# Point mutations in a minibinder against a KTSC domain-containing protein

The starting design is an 86-residue minibinder that lies along two stretches of strand in its target, a KTSC domain-containing protein from Hyphomicrobiales.

Starting design: QKKERPVKVIEEELDGYILRAIPNSPEDPGKHKYKFILLRKTKDKLRQLAYWGSSEDVEDFIINNSGEEIEKLKELYRKVIAKLNQ

Target: MSIPDRELETSPLGGAITRDGQTVTVHIYRFAYTEDEWTLEVVGIDRSHIVWDETFESDLDAYEAFERAVAKDGIRSLTEDAPAGH

A model of the two together, with the target as the first chain:
Amino acid sequence: MSIPDRELETSPLGGAITRDGQTVTVHIYRFAYTEDEWTLEVVGIDRSHIVWDETFESDLDAYEAFERAVAKDGIRSLTEDAPAGH
Amino acid sequence: QKKERPVKVIEEELDGYILRAIPNSPEDPGKHKYKFILLRKTKDKLRQLAYWGSSEDVEDFIINNSGEEIEKLKELYRKVIAKLNQ
Repeated sequence: MSIPDRELETSPLGGAITRDGQTVTVHIYRFAYTEDEWTLEVVGIDRSHIVWDETFESDLDAYEAFERAVAKDGIRSLTEDAPAGH
Repeated sequence: QKKERPVKVIEEELDGYILRAIPNSPEDPGKHKYKFILLRKTKDKLRQLAYWGSSEDVEDFIINNSGEEIEKLKELYRKVIAKLNQ
């Protein structure tokens, strides 16, 4: 098997973030050594991994999308147990 | 209307390998229901080893390859598929 693996680069704009007494971990990343757009992923309070379907031109754009999701639906919406789930 | 679409990742881990399934939007033409990503996790680093656009592509890869890592992928795939069918 010979699939080239690719290192991921993380943005310092991510990290542990607390809102309404709840802490999630925000990961903002792309393939290292590229000019690719950024992926936004959040590890929620129940340790669920939530990823955004789109990519973002800048790491700041990705971070702002996280803030918009929290502002719109609250930090608890980033969990497996969210009532609006799929 | 807007594409800020956070989705839950369905994943399993075995021996530092992570297989994740990520749903595609049902509104995206030409996309299968899930895409699959194989990751390798080491102490402070994450590497993407493979990407497949469909479950059929993962199955084809498994059939056409052999070795210890493929046996791990088979087990991960079985577990992920079981979760997807819940």

Binder R5, V7 and V9 form backbone hydrogen bonds with target D53, V51 and H49, respectively. On the binder's fifth strand, L46 and Q48 pair in the same way with target L8 and R6. Salt bridges and hydrophobic contacts surround both pairings.

All structures and changes in binding described here are computational predictions, with no laboratory measurement behind them. Each variant adds one mutation to the incumbent, the best design so far, and is compared with it.

## V9L

Binder V9, a loop residue, pairs with the backbone of target H49 and rests against H49 and V51. With leucine here, the modelled interaction gets much weaker, and the starting design stays. The variant cannot be placed reliably on the target, so its contacts are unknown. The longer side chain may crowd the backbone pairing.

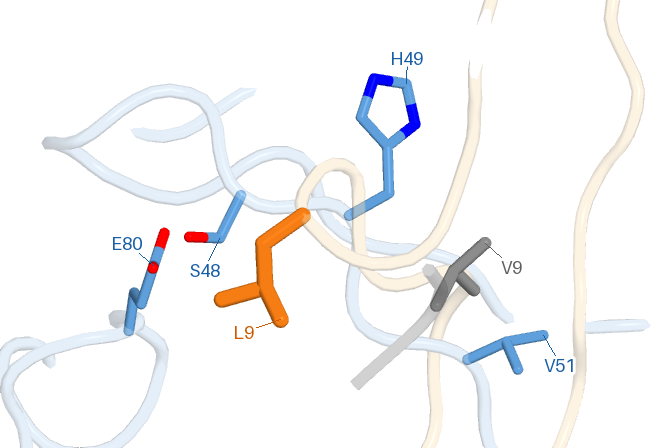
V9L laid onto the earlier design's pose, with the old side chain in gray, the new one in orange, and target S48, H49, V51 and E80 in blue. Dashes in these pictures mark polar contacts in a single prediction; the text goes by what most predictions agree on, which may be fewer bonds.

## E11Q

E11, on the binder's second strand, lies against target H49. Replacing its carboxylate with an amide improves the modelled interface, and E11Q is carried forward. Q11 keeps the packing and adds a hydrogen bond to H49. Unlike glutamate, glutamine can donate as well as accept hydrogen bonds, which may suit the histidine ring.

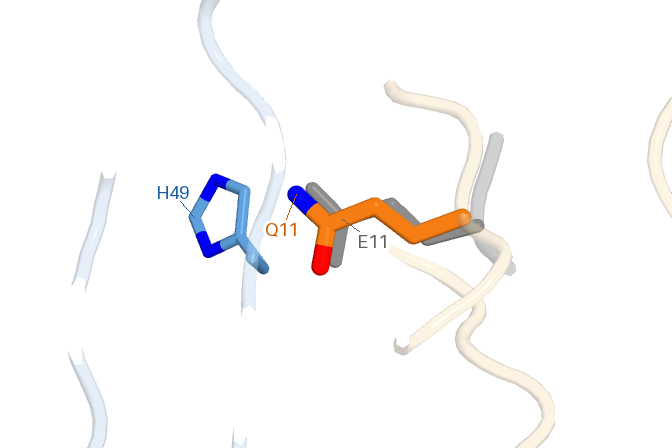
E11Q beside target H49.

## L49V

L49V shortens a fifth-strand binder residue that touches target D5. The variant ranks about level with the incumbent and is not kept. Valine still reaches D5, suggesting that this contact does not need leucine's length.

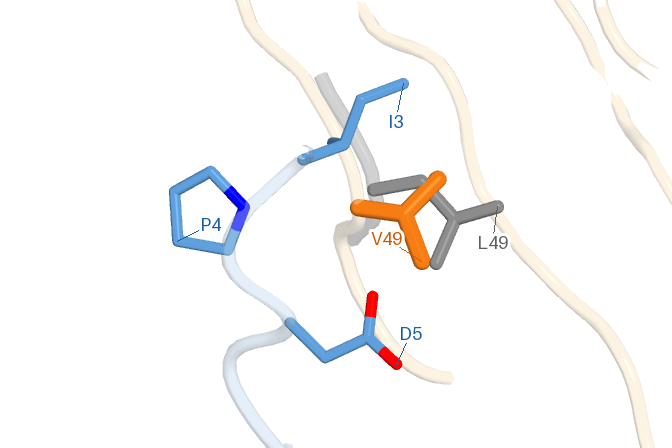
L49V with target I3, P4 and D5.

## P6L

Binder P6, in the first strand, sits against target W52. Leucine at this position is predicted to destabilize the complex, so proline remains. L6 touches target I50 as well as W52, and its neighbors gain some packing. However, binder R5 loses a backbone hydrogen bond to target E54, and binder I22 leaves target V51. A small shift of the strand may be responsible, though the contacts do not settle this.

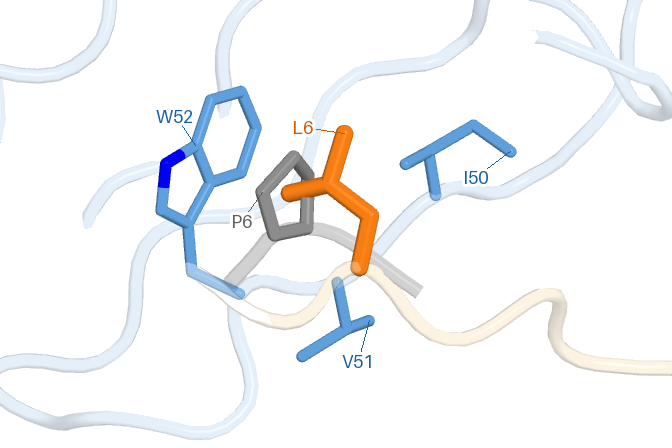
P6L near target I50, V51 and W52.

## K45N

K45N removes the charge from a binder loop residue that forms a salt bridge with target E7. The modelled interface deteriorates, and the mutation is dropped. N45 hydrogen-bonds to the backbone of target L8, while binder L46 loses its own backbone bond to L8, and binder V7 and I22 lose contact with target V51. The new bond probably fails to make up for the salt bridge and strand pairing.

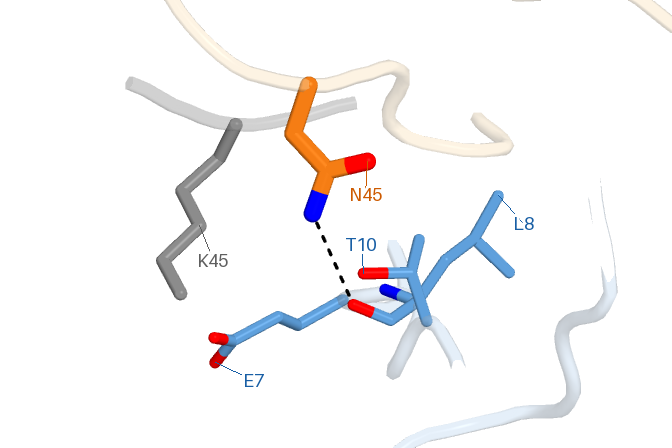
K45N with target E7, L8 and T10.

## R20H

From the binder's third strand, R20 makes a salt bridge with target E41 and a hydrogen bond with target H49. The histidine variant ranks far worse and is discarded. The prediction yields no dependable arrangement of the complex. Histidine is shorter and mostly uncharged, so it is unlikely to engage both partners as arginine does.

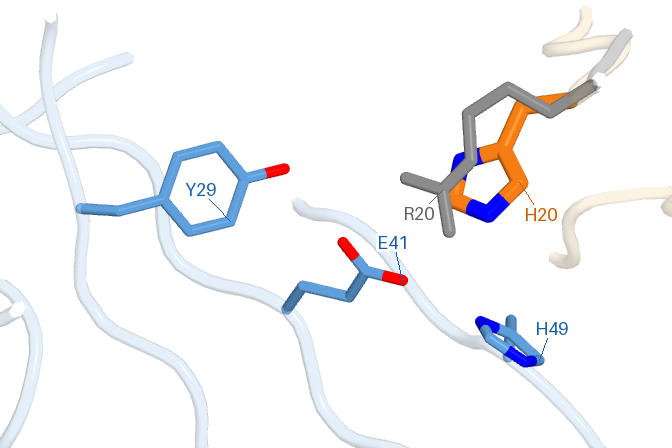
R20H with target Y29, E41 and H49.

## R47Y

Binder R47, on the fifth strand, contacts target D5 and E7 and forms a salt bridge with D5. Tyrosine makes the modelled interaction stronger, and this variant becomes the incumbent. Y47 lies across target D5, R6 and E7, while binder R40 takes over the salt bridge to D5. The flat ring plausibly covers this stretch better without leaving the aspartate unpaired.

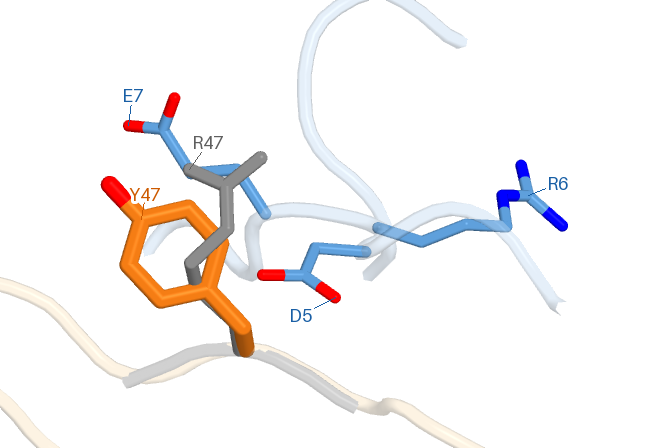
R47Y alongside target D5, R6 and E7.

## A50G

A50G removes a methyl group from the binder's fifth strand, where A50 now only grazes target I3. The modelled interface is essentially unchanged, and alanine is retained. Glycine makes similarly marginal contact, so the methyl seems to contribute little.

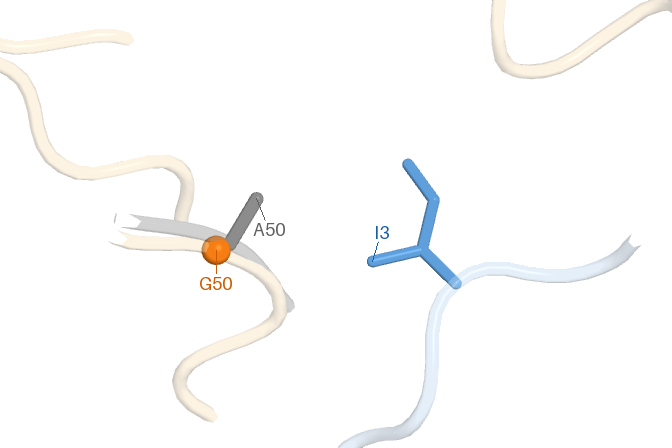
A50G near target I3.

## K8R

K8, on the binder's first strand, leans on target I50. Exchanging it for arginine has little effect on the ranking, and the incumbent stands. R8 keeps that contact and hydrogen-bonds to the backbone of target E80, but binder V7 and I22 come away from target V51. The gain and losses may offset each other.

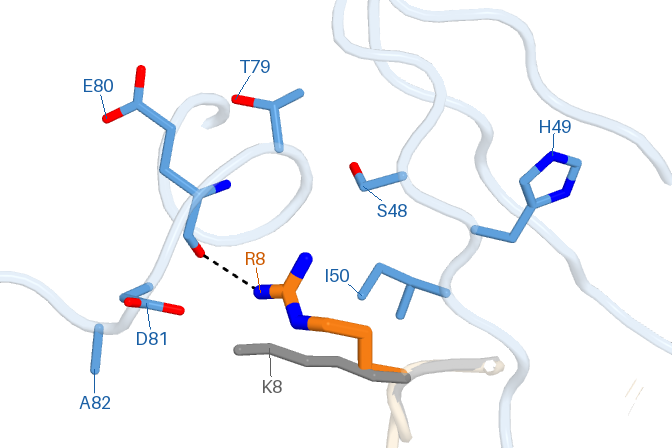
K8R with target S48 to I50 and T79 to A82.

## E4D

Binder E4, in the N-terminal loop, forms a salt bridge with target R68. It also touches target E54 and makes a backbone hydrogen bond with it, despite their like charges. Shortening it to aspartate weakens the modelled interaction, so glutamate stays. D4 retains the salt bridge but none of the E54 contacts, and binder F61 loses target M1. Reach appears to matter here in addition to charge.

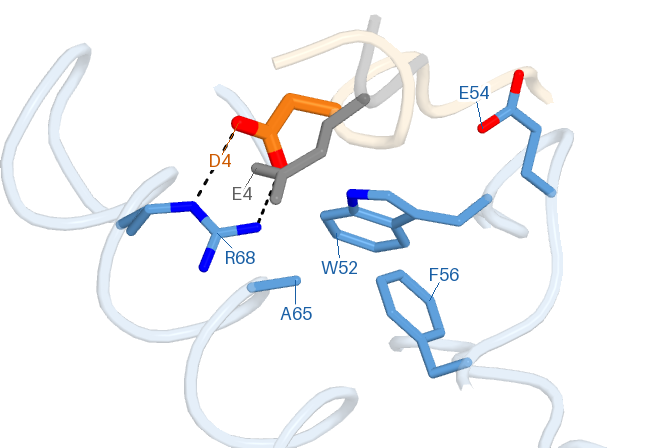
E4D with target W52, E54, F56, A65 and R68.

## I70F

I70F puts an aromatic ring in the binder's second helix, where isoleucine contacts target M1. Predicted stability is about the same, and the mutation is not adopted. F70 only brushes M1, and binder F61 loses its contact with that residue. Chain ends are often mobile, which may make packing on M1 worth little.

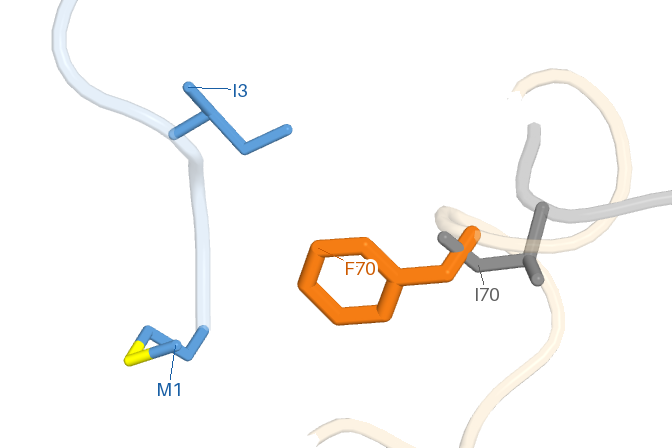
I70F near target M1 and I3.

## V9H

V9H places a polar ring where the binder's valine pairs with target H49 and nestles against H49 and V51. The modelled interface deteriorates sharply, and valine is kept. H9 preserves the backbone bond and the V51 contact but no longer packs against H49, while binder V7 and I22 lose V51. Together with V9L, this suggests that the site needs a compact, beta-branched side chain.

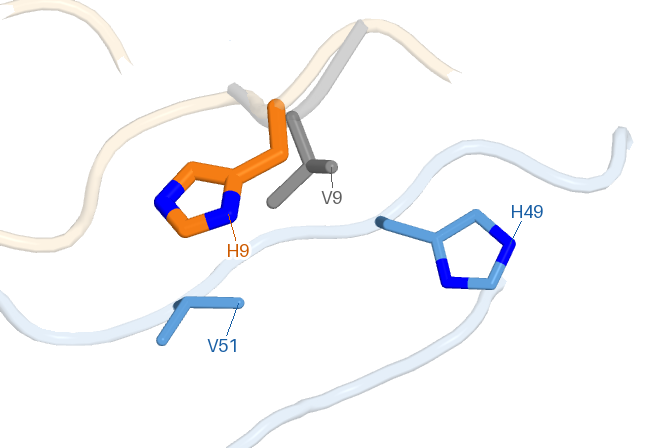
V9H beside target H49 and V51.

## P6K

Lysine replaces binder P6, the first-strand residue resting on target W52. The variant ranks about the same as the incumbent and is set aside. K6 extends its contacts to target I50 and L78, while binder I22 loses target V51. Since lysine is tolerated, loss of the proline ring alone is unlikely to explain the P6L result.

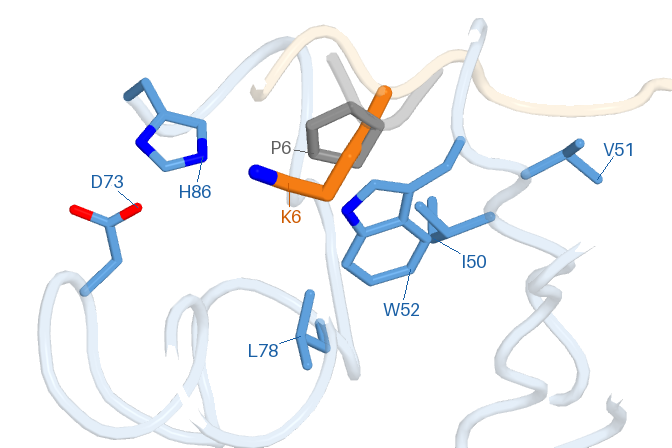
P6K with target I50, V51, W52, D73, L78 and H86.

## I70L

I70L moves the branch point of the binder's helical side chain next to target M1. The modelled interaction holds steady, leaving the incumbent in place. L70 makes only glancing contact with M1, and binder K8 trades packing on target I50 for a salt bridge with target E80. As with phenylalanine, loosening the M1 contact seems to cost little.

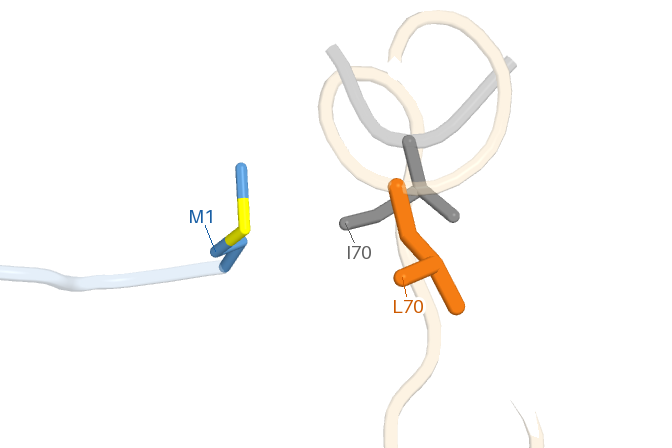
I70L near target M1.

## P6Y

P6Y brings a large aromatic side chain to the spot where the binder's proline meets target W52. The ranking hardly moves, and proline again stays. Y6 contacts target I50, W52, A69 and L78 and hydrogen-bonds to target D73, but binder V7 and I22 lose target V51. The wider footprint may come at the expense of packing along the paired strand.

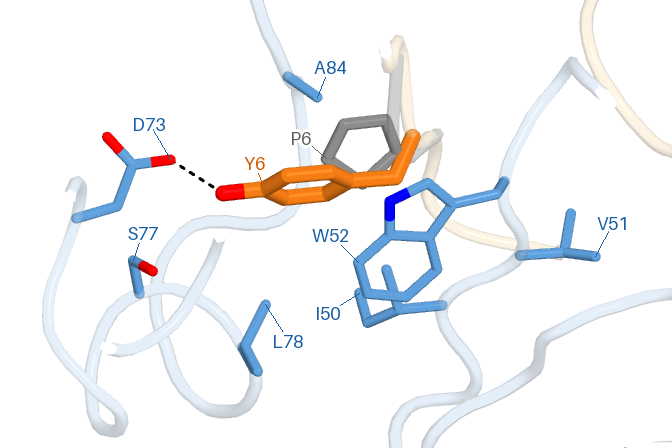
P6Y with target I50, V51, W52, D73, S77, L78 and A84.

## E69R

E69R reverses the charge of a residue in the binder's second helix that touches target M1. The mutation is predicted to stabilize the complex and joins E11Q and R47Y in the incumbent. R69 forms a salt bridge with target D5, replacing the one from binder R40. The benefit may come from a better-placed bridge, from removing a negative charge near an acidic patch, or from both.

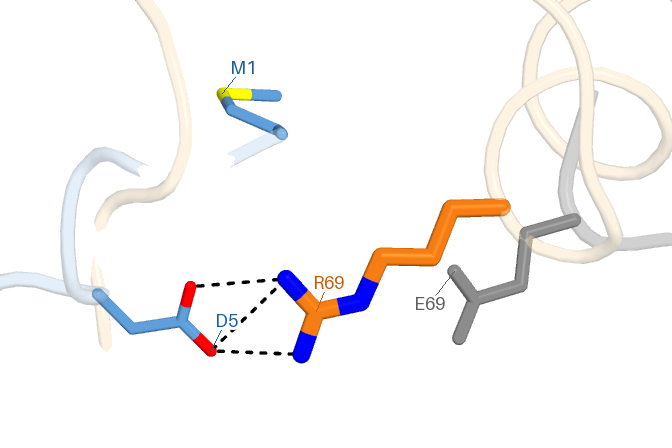
E69R with target M1 and D5.

## L46K

Binder L46, on the fifth strand, both pairs with the backbone of target L8 and packs against it. Lysine leaves the modelled interface about as good as before and is not carried forward. K46 keeps the backbone bond but gives up the packing, and binder V7 and I22 lose target V51. This position seems to contribute mainly through its backbone.

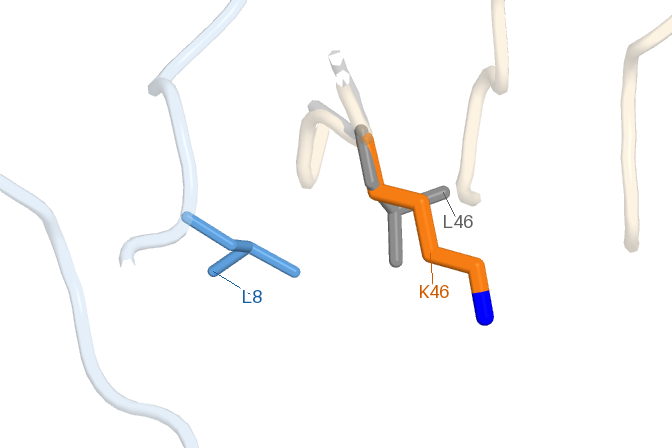
L46K beside target L8.

## Y47K

Y47K returns a positive charge to the binder position whose ring covers target D5, R6 and E7. The modelled interaction gets far weaker, so tyrosine remains. K47 touches the same residues, and the contacts alone do not explain the drop. A thin, flexible chain may simply cover them less well than a ring, and it does not form the salt bridge that arginine made.

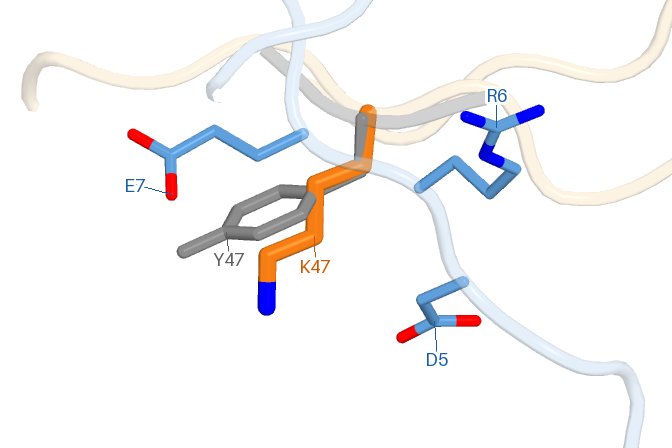
Y47K alongside target D5, R6 and E7.

## Y47E

Y47E instead puts an acid in place of the binder's ring over target D5, R6 and E7. This variant ranks worse, and the incumbent is unchanged. E47 still touches R6 and E7 but brings its negative charge close to D5, and binder K45 loses its salt bridge with target E7. Repulsion probably contributes, although lysine's larger decline points to loss of the ring as a shared cause.

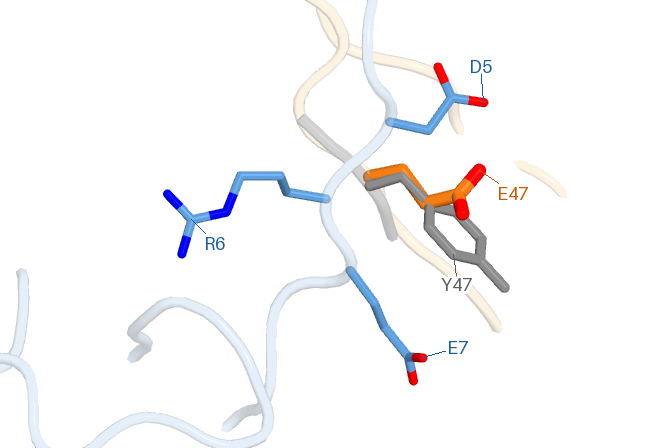
Y47E alongside target D5, R6 and E7.

## The final design: E11Q, R47Y and E69R

The best design carries E11Q, R47Y and E69R. It ranks far better than the starting design, and its interface is predicted with confidence.

Final design: QKKERPVKVIQEELDGYILRAIPNSPEDPGKHKYKFILLRKTKDKLYQLAYWGSSEDVEDFIINNSGERIEKLKELYRKVIAKLNQ

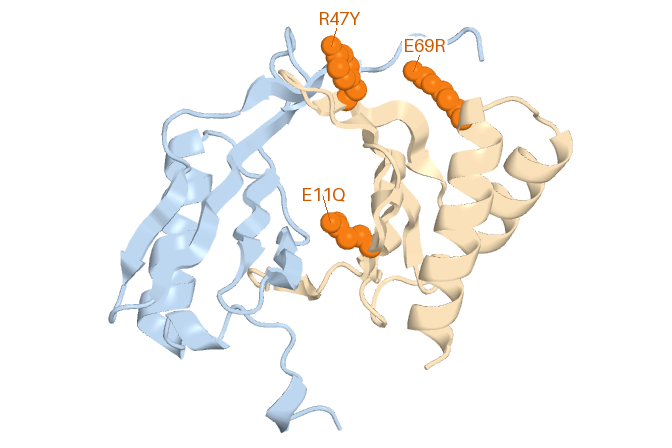
The final complex, with the target in pale blue, the binder in pale orange, and the side chains changed by E11Q, R47Y and E69R as orange spheres.

## What this target wants from a binder

The predictions favor a binder that pairs its backbone with two target segments, H49 to D53 and R6 to L8. Around target H49, they favor a compact valine at binder position 9, a hydrogen-bonding amide at 11, and an arginine at 20 that also reaches target E41. Binder position 4 does better with glutamate, which contacts both target E54 and R68, than with aspartate.

Along the target's acidic N-terminal stretch, the preferred arrangement is tyrosine at binder position 47, with positive side chains at 45 and 69 to meet target E7 and D5. Binder positions 8, 46, 49, 50 and 70 tolerate the substitutions tried without gaining from them, and position 6 accepts lysine or tyrosine but ranks worse with leucine.

The changes most strongly disfavored in the binder are larger side chains at 9, histidine at 20 and lysine at 47. Glutamate at 47 and asparagine at 45 are also predicted to weaken binding.